Target, a MIP18 family-like domain-containing protein: MINTETVLKALEDVVDPELGYSVVELGLIYRVKVEGKRVEIDFTLTSFGCPLADLLTADIEAAVRSLHPAAEPVTTLVWDPPWGPERMNEEARLDLGYPV

Starting binder, a nanobody of 122 residues: EVQLVESGGRLVRTGGSLRLSCAASGRISGIYYIGWFRQAPGKEREVVAAIYWDDGSPWHADFVKGRFTISRDNAKNTVYLQMNSLKPEDTAVYYCAAIVRRSGGRNITEYWGQGTQVTVSS

Computed backbone of the complex, before any changes:
Amino acid sequence: MINTETVLKALEDVVDPELGYSVVELGLIYRVKVEGKRVEIDFTLTSFGCPLADLLTADIEAAVRSLHPAAEPVTTLVWDPPWGPERMNEEARLDLGYPV
Amino acid sequence: EVQLVESGGRLVRTGGSLRLSCAASGRISGIYYIGWFRQAPGKEREVVAAIYWDDGSPWHADFVKGRFTISRDNAKNTVYLQMNSLKPEDTAVYYCAAIVRRSGGRNITEYWGQGTQVTVSS
């Protein structure tokens, strides 16, 4: 079943290889919209010009496809609003040395 | 890693039948499902059928229901696509692909075979 909850759960398996936390834990997923098998995902990166954009796009799309073979992920890299450390969950902030 | 090798594509006549094979090897325990996909010249790749690795449940796209059947031989780690009542519009390169949780736990990726050509003549 594809819905916002199952998509976000699958995205917990998409890990930023530099930080070691998922895109969900880092607060990189800005929007998820599910319309049947079409899954729209807006995501961002921790810094502009990060070389991981293509890797994370591919991993996000594979995670969506893991839910159903006919799933149609549509990913958009967005920069507004800018990402900040306050978007990370508390565990990630503590482990990475940011104020809680 | 997972490796996928397709076989069985060939020329057949309209109304004919053909069985494609996809042999999986490597770290297959992490597979969520294996799917058959096809791409005709000038068209986008489309999913045809898939089989879930955990329980063997099949799924078929509507445009092939009643004509194509996906199955799996667990002993050989091979997925089959039985294609019956073939039509010229079924002409395409057929690929198998696996959605796999990578070794080391959390990442998911896709592995693709090289493809096998199916041609259906009038």

The site is largely helical. Binder Tyr32, Ile99 and Ile108 gather around target Ser66, while binder Tyr33, Val47, Ala50 and Trp59 cover the adjoining target loop of His68, Pro69 and Ala70. The binder's CDR3 loop also reaches target Asp13 and Val15. Numbering is sequential along each chain and follows no antibody scheme.

All complexes here are computed models, and the binding outcomes are predictions drawn from them, not measurements. Each variant edits the template, meaning the best binder so far.

## Variant 1: positions 106, 107 and 108

The CDR3 edits are Arg106 to His, Asn107 to Gly and Ile108 to Thr. Arg106 rests on target Val15, Asn107 only grazes the target, and Ile108 covers target Ala62, Ala63 and Ser66. The variant is predicted to be affinity-enhancing and becomes the template.

His106 keeps the Val15 contact and hydrogen-bonds to target Asp13, whose backbone and side chain also bond to the Gly107 backbone. Thr108 retains target Ala62. Binder Arg102 gains a salt bridge to target Asp59 as binder Arg101 loses its bridge to Asp13. Glycine may let the loop approach more closely, though the edits share the credit.

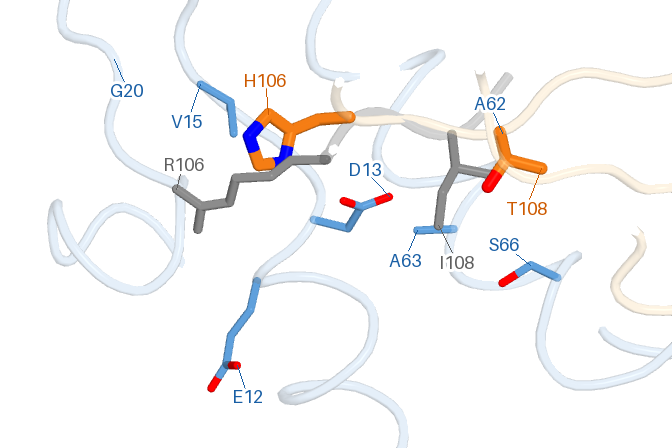
Ile108 to Thr and Arg106 to His, with old side chains gray, new ones orange, and target residues including Asp13, Val15 and Ala62 blue. The close-ups each come from a single predicted structure, whose polar contacts are dashed; some don't hold up in repeat predictions, and the text doesn't count them.

## Variant 2: position 107

Gly107 to Asn restores the starting residue where the binder backbone bonds to target Asp13. In this binder, the edit greatly reduces predicted binding, and the template stays.

No reliable pose emerges. The loop probably needs glycine's small size or backbone freedom. The starting design does dock with Asn107, so this need may depend on the neighboring residues.

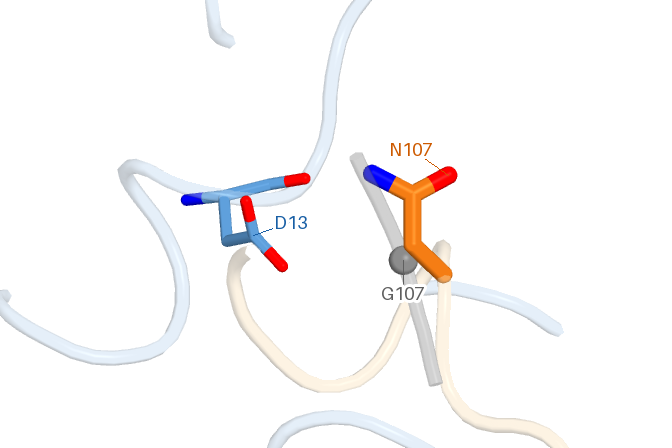
Gly107 to Asn beside target Asp13, with the variant laid onto the template's pose.

## Variant 3: positions 33 and 107

Tyr33 to Phe accompanies Gly107 to Ala. Tyr33, in CDR1, hydrogen-bonds to the backbone of target Arg65 and lies against target Ser66, His68 and Pro69, while Gly107 holds target Asp13. In this variant, predicted recognition is far poorer than in the template, and both edits are dropped.

The binder cannot be placed with confidence. Losing a hydroxyl and adding a methyl may disturb both ends of the interface at once.

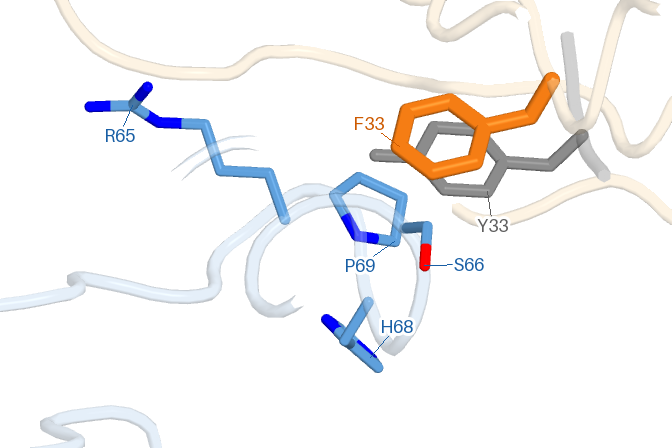
Tyr33 to Phe near target Arg65, Ser66, His68 and Pro69.

## Variant 4: positions 33 and 107

The binder receives Tyr33 to Ser and Gly107 to Arg, replacing the partners of target Arg65 and Asp13. The predicted outcome is a steep decline in binding, so neither is kept.

Again there is no dependable pose. Serine is probably too short to stand in for tyrosine, and arginine may crowd the loop.

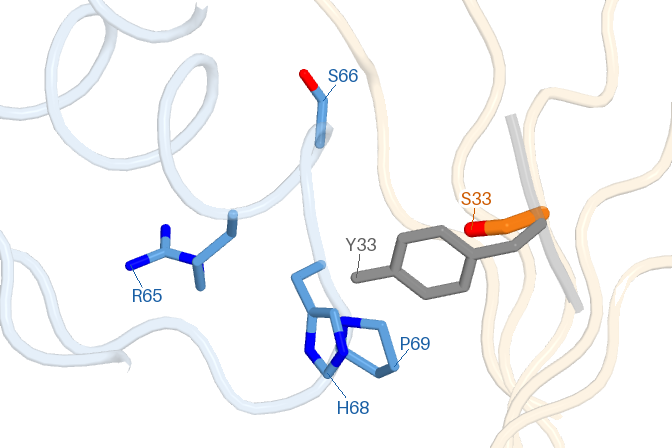
Tyr33 to Ser, laid onto the template's pose, near target Arg65, Ser66, His68 and Pro69.

## Variant 5: position 100

Val100 to Ala trims a CDR3 residue with no lasting target contact. The edit is predicted to make the nanobody bind better, and it joins the template.

Ala100 has no steady partner either, so the contacts do not explain the gain.

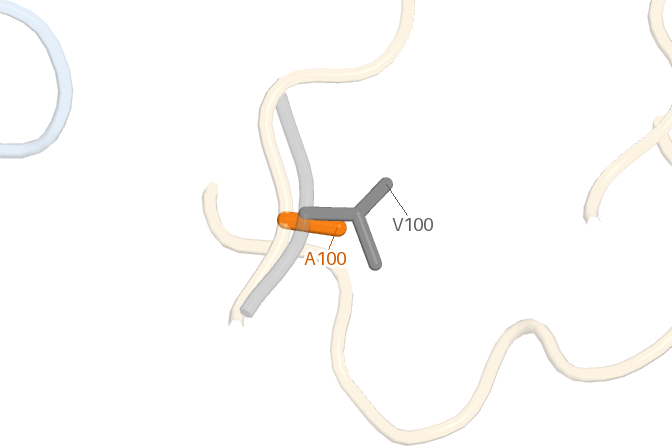
Val100 to Ala, with no target residue close enough to draw.

## Variant 6: positions 106 and 108

His106 to Arg and Thr108 to Ile bring back starting residues. His106 bonds to target Asp13 and touches target Val15, while Thr108 sits on target Ala62. Introduced together, the edits are a setback for predicted binding and are discarded.

Arg106 keeps Val15, bonds to the backbone of target Glu12 and forms a salt bridge with target Glu25. Ile108 meets target Asp13, Ala62 and Ala63. However, binder Gly107 loses its bond to the Asp13 side chain, and binder Tyr33 and Tyr52 lose target His68 and Leu67, respectively. The larger pair may shift the binder enough to outweigh its new contacts.

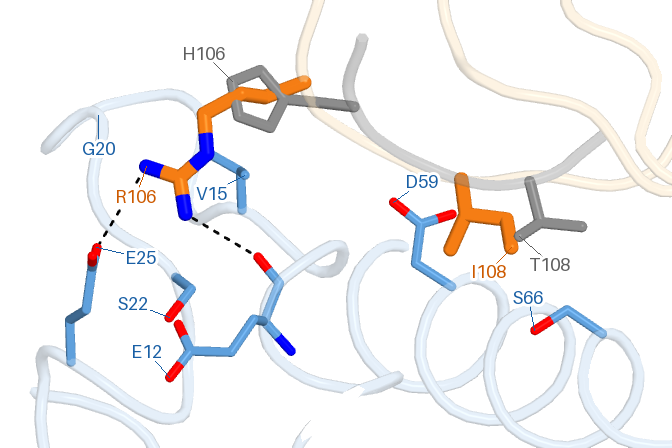
His106 to Arg and Thr108 to Ile, with target residues including Glu12, Val15, Glu25 and Ser66.

## Variant 7: positions 52 and 110

The edits are Tyr52 to Phe in CDR2 and Glu110 to Thr in CDR3. Tyr52 hydrogen-bonds to the backbone of target Leu67, and Glu110 only brushes target Arg65. Modeling classes the variant as affinity-enhancing, and both edits carry forward.

Phe52 lies against target His68 and Pro69, Thr110 has no stable contact, and binder Thr108 gains target Ser66. A nonpolar ring may suit this target loop better than a hydroxyl bond does, but neither edit is tested alone.

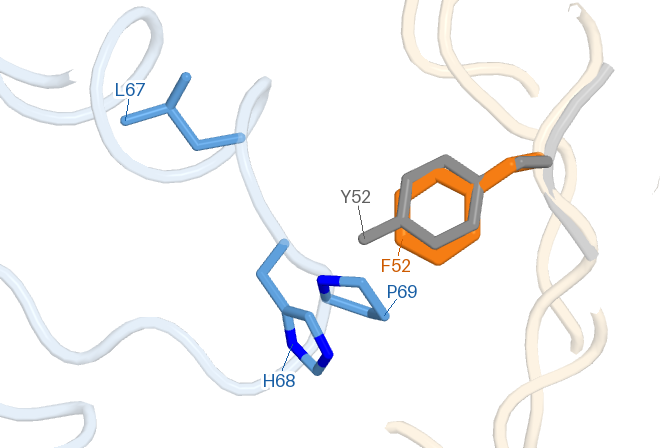
Tyr52 to Phe beside target Leu67, His68 and Pro69.

## Variant 8: positions 28 and 109

Ile28 to Thr in CDR1 and Thr109 to Ser in CDR3 alter residues without a steady target partner. In this binder, they boost predicted binding and enter the template.

Neither new residue engages the target, and binder Thr108 loses target Ser66. The contacts leave this improvement unexplained.

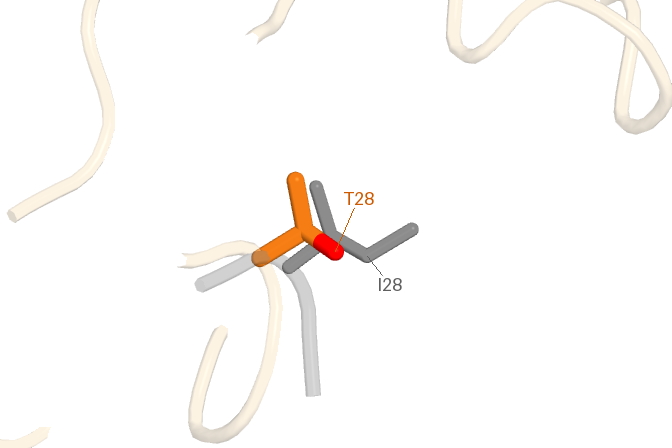
Ile28 to Thr, with no target residue near enough to show.

## Variant 9: positions 32 and 102

Tyr32 to Arg replaces a CDR1 ring resting on target Ser66, and Arg102 to Tyr replaces the CDR3 partner of target Asp59. Predicted recognition is far poorer than in the template, which is retained.

The binder docks differently. Arg32 now pairs with Asp59 and bonds to the backbone of target Asp13, while Tyr102 finds no steady partner. Moving the positive charge may draw the binder into a less favorable orientation.

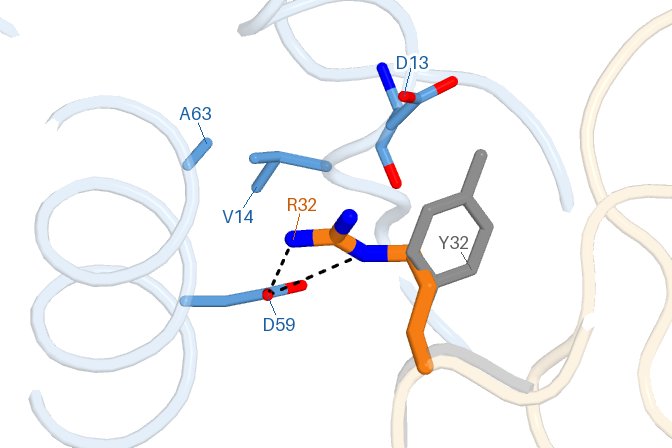
Tyr32 to Arg near target Asp13, Val14, Asp59 and Ala63, with the old binder laid onto the new pose.

## Variant 10: positions 33 and 101

Tyr33 to Phe is paired with Arg101 to Tyr. Tyr33 bonds to the backbone of target Arg65, whereas Arg101 hardly reaches target Asp13. The computed outcome is a large decline in binding, and the template stands.

Phe33 still touches target Arg65, His68 and Pro69 but cannot make the hydrogen bond, and Tyr101 remains marginal. Binder Phe52 loses His68, and binder Gly107 loses its bond to the Asp13 side chain. The missing hydroxyl is a plausible cause, although losing a positive charge near Asp13 could contribute.

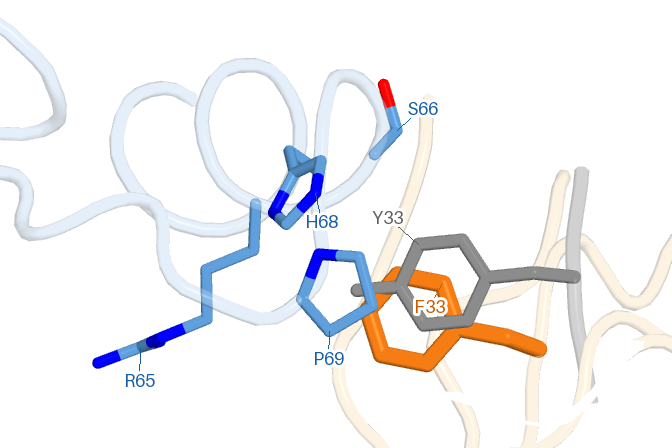
Tyr33 to Phe with target Arg65, Ser66, His68 and Pro69.

## Variant 11: position 102

Arg102 to Gln changes only the residue that forms a salt bridge with target Asp59. The edit is expected to make the nanobody bind worse and is not kept.

Gln102 makes no lasting contact. Glutamine is polar but shorter and uncharged, which suggests that arginine's charge, reach or both matter here.

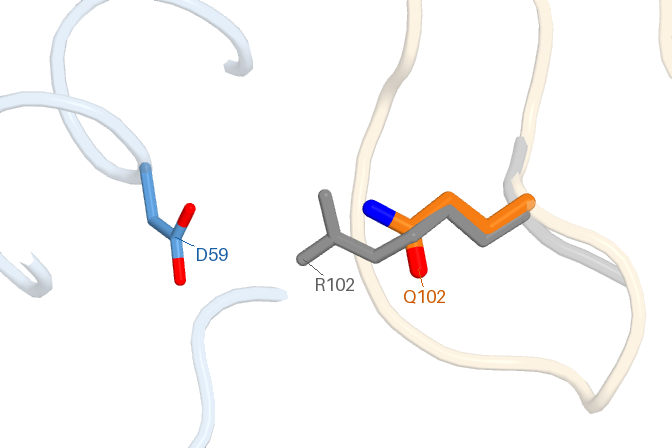
Arg102 to Gln near target Asp59.

## Variant 12: position 108

Thr108 to Asn alters the side chain sitting on target Ala62. Introduced into this binder, it is a predicted setback for binding, so threonine stays.

Asn108 still touches Ala62, and the contacts alone do not account for the decline. Threonine's compact, branched shape may fit the helix surface better.

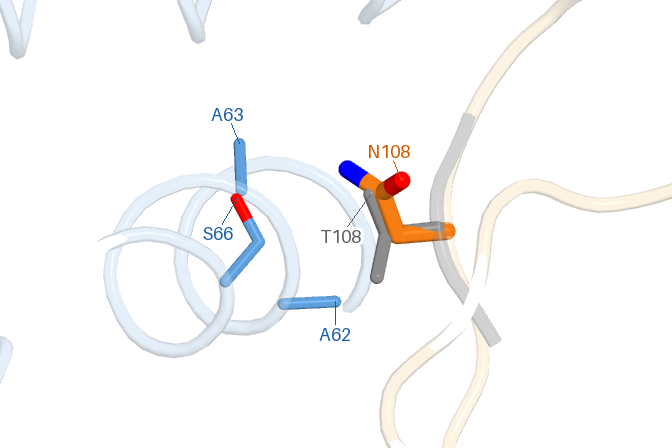
Thr108 to Asn beside target Ala62, Ala63 and Ser66.

## Variant 13: position 102

Arg102 to Ser puts a small polar residue in place of the partner of target Asp59. Its predicted classification is affinity-reducing, and the template is unchanged.

Ser102 holds no target contact, and binder Thr108 gaining target Ser66 does not compensate. As with glutamine, the lost salt bridge is the likely cost.

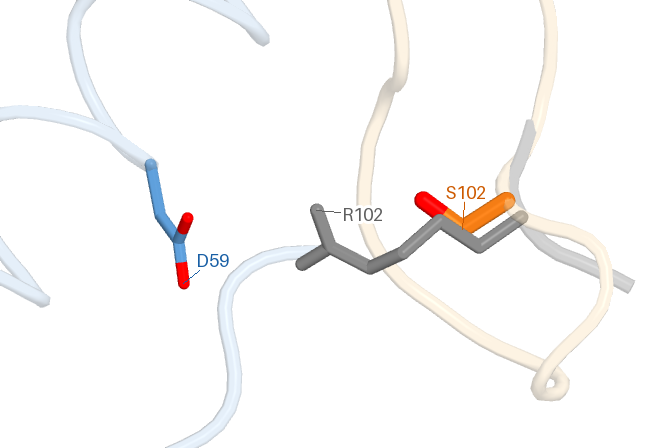
Arg102 to Ser near target Asp59.

## Variant 14: positions 33, 102 and 107

Tyr33 to Arg, Arg102 to Glu and Gly107 to Phe replace the partners of target Arg65, Asp59 and Asp13, respectively. In this binder, they sharply reduce modeled binding and are all dropped.

No convincing pose results. Charge repulsion at positions 33 and 102 and crowding at 107 are all plausible, but cannot be separated.

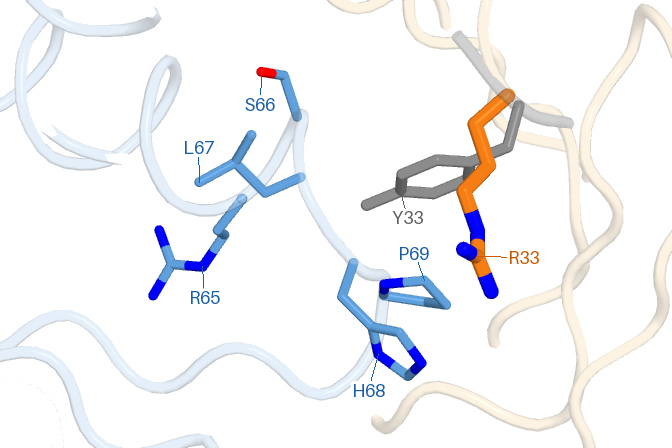
Tyr33 to Arg, laid onto the template's pose, beside target residues Arg65 through Pro69.

## Variant 15: positions 32, 33 and 108

The edits are Tyr32 to Leu, Tyr33 to His and Thr108 to Val. Both tyrosines touch target Ser66, Tyr33 also engages target Arg65, His68 and Pro69, and Thr108 meets target Ala62. Predicted recognition is far poorer than in the template, which remains in place.

His33 preserves the bond to Arg65 but loses His68, Leu32 only skims Ser66, and Val108 touches Ala62 and Ser66. Binder Trp59 loses target Pro69, and binder Gly107 loses its bond to the side chain of target Asp13. The hydrogen bond at position 33 seems insufficient when the surrounding packing changes.

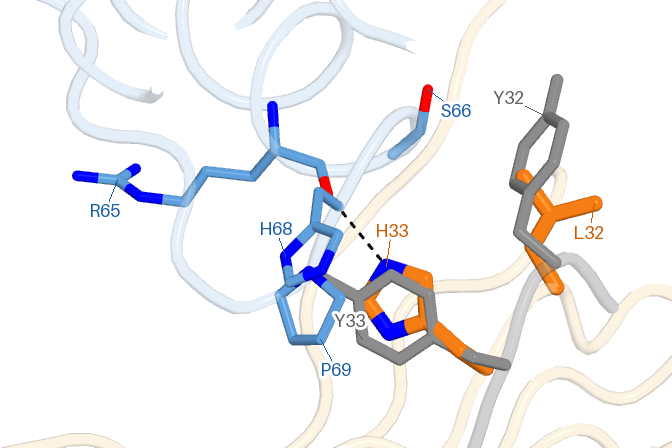
Tyr33 to His and Tyr32 to Leu near target Arg65, Ser66, His68 and Pro69.

## Variant 16: positions 33 and 99

The binder receives Tyr33 to Arg and, in CDR3, Ile99 to Phe. Both old residues press against target Ser66. The predicted outcome is a decline in binding, and neither edit is adopted.

In a different pose, Arg33 touches target Leu55 and forms a salt bridge with target Asp59, while Phe99 meets target Pro17. These contacts apparently fall short of replacing the original fit.

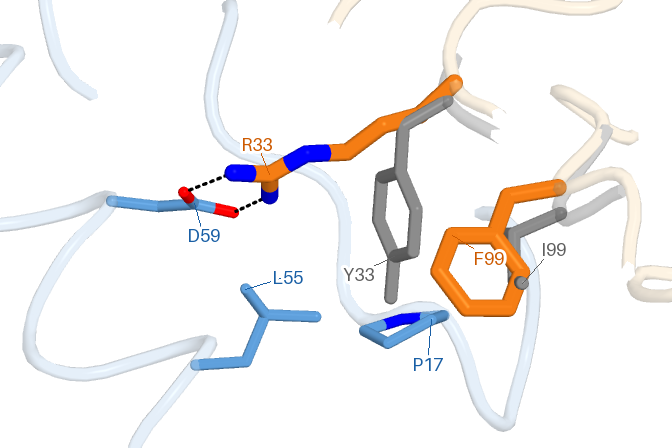
Tyr33 to Arg and Ile99 to Phe near target Pro17, Leu55 and Asp59, with the old binder laid onto the new pose.

## Variant 17: positions 33 and 102

Tyr33 to Gly and Arg102 to Ser replace the side chains bonded to target Arg65 and Asp59. They are predicted to make the nanobody bind much worse and are discarded.

The binder's placement is uncertain. Arg102 to Ser alone is milder, so removing the tyrosine probably causes the additional damage.

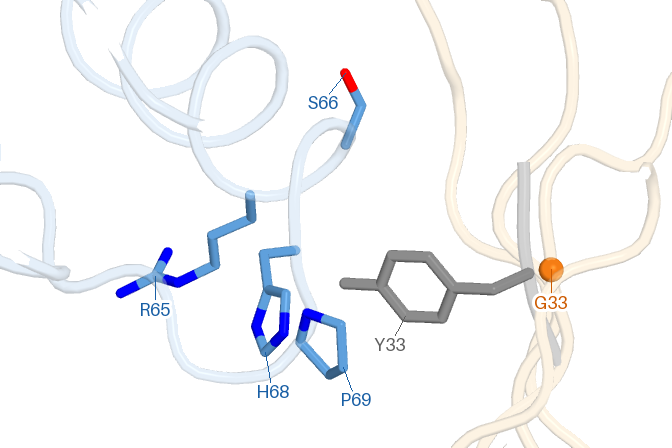
Tyr33 to Gly, laid onto the template's pose, near target Arg65, Ser66, His68 and Pro69.

## Variant 18: positions 50 and 99

Ala50 to Ile enlarges a CDR2 residue against target Pro69, and Ile99 to Arg changes one against target Ser66. Introduced together, they are a major setback for predicted binding and are not kept.

No trustworthy pose is found. Isoleucine may crowd the proline, or arginine may bury a charge without a partner.

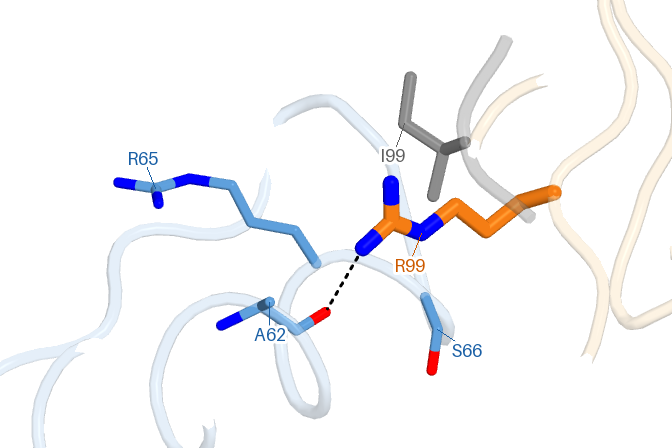
Ile99 to Arg near target Ala62, Arg65 and Ser66.

## The resulting design

The best design is variant 8: EVQLVESGGRLVRTGGSLRLSCAASGRTSGIYYIGWFRQAPGKEREVVAAIFWDDGSPWHADFVKGRFTISRDNAKNTVYLQMNSLKPEDTAVYYCAAIARRSGGHGTSTYWGQGTQVTVSS

It carries Ile28 to Thr, Tyr52 to Phe, Val100 to Ala, Arg106 to His, Asn107 to Gly, Ile108 to Thr, Thr109 to Ser and Glu110 to Thr. Its predicted binding is far better than that of the starting design, and its interface is modeled with confidence.

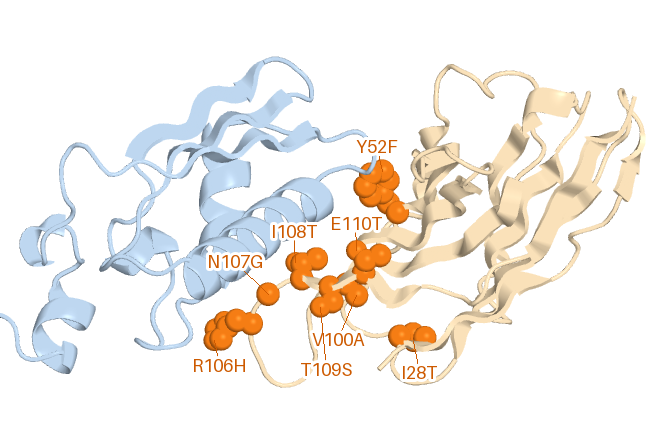
The final complex, with the target pale blue, the binder pale orange and side chains that differ from the start as orange spheres.

## What the predictions favor

Along target Arg65 to Ala70, the predictions favor aromatic and nonpolar packing. Binder Tyr33 supplies both a ring and a hydrogen bond to the target backbone, and every variant replacing it fares worse, though always alongside other edits. Binder Tyr32 and Ile99 cover target Ser66, while binder Val47, Ala50, Phe52 and Trp59 surround target Pro69.

At the target's acidic residues, they favor binder Arg102 for a salt bridge to Asp59, and binder Gly107 for backbone bonding to Asp13. Single edits support both, as well as a compact Thr108 against target Ala62. Binder His106, lying on target Asp13 and Val15, is favored in combination with Thr108.

The predictions argue against adding a side chain at binder position 107, removing the positive charge at 102, or replacing Tyr33. Combined edits also caution against replacing Tyr32 and against extra bulk or charge at positions 50 and 99.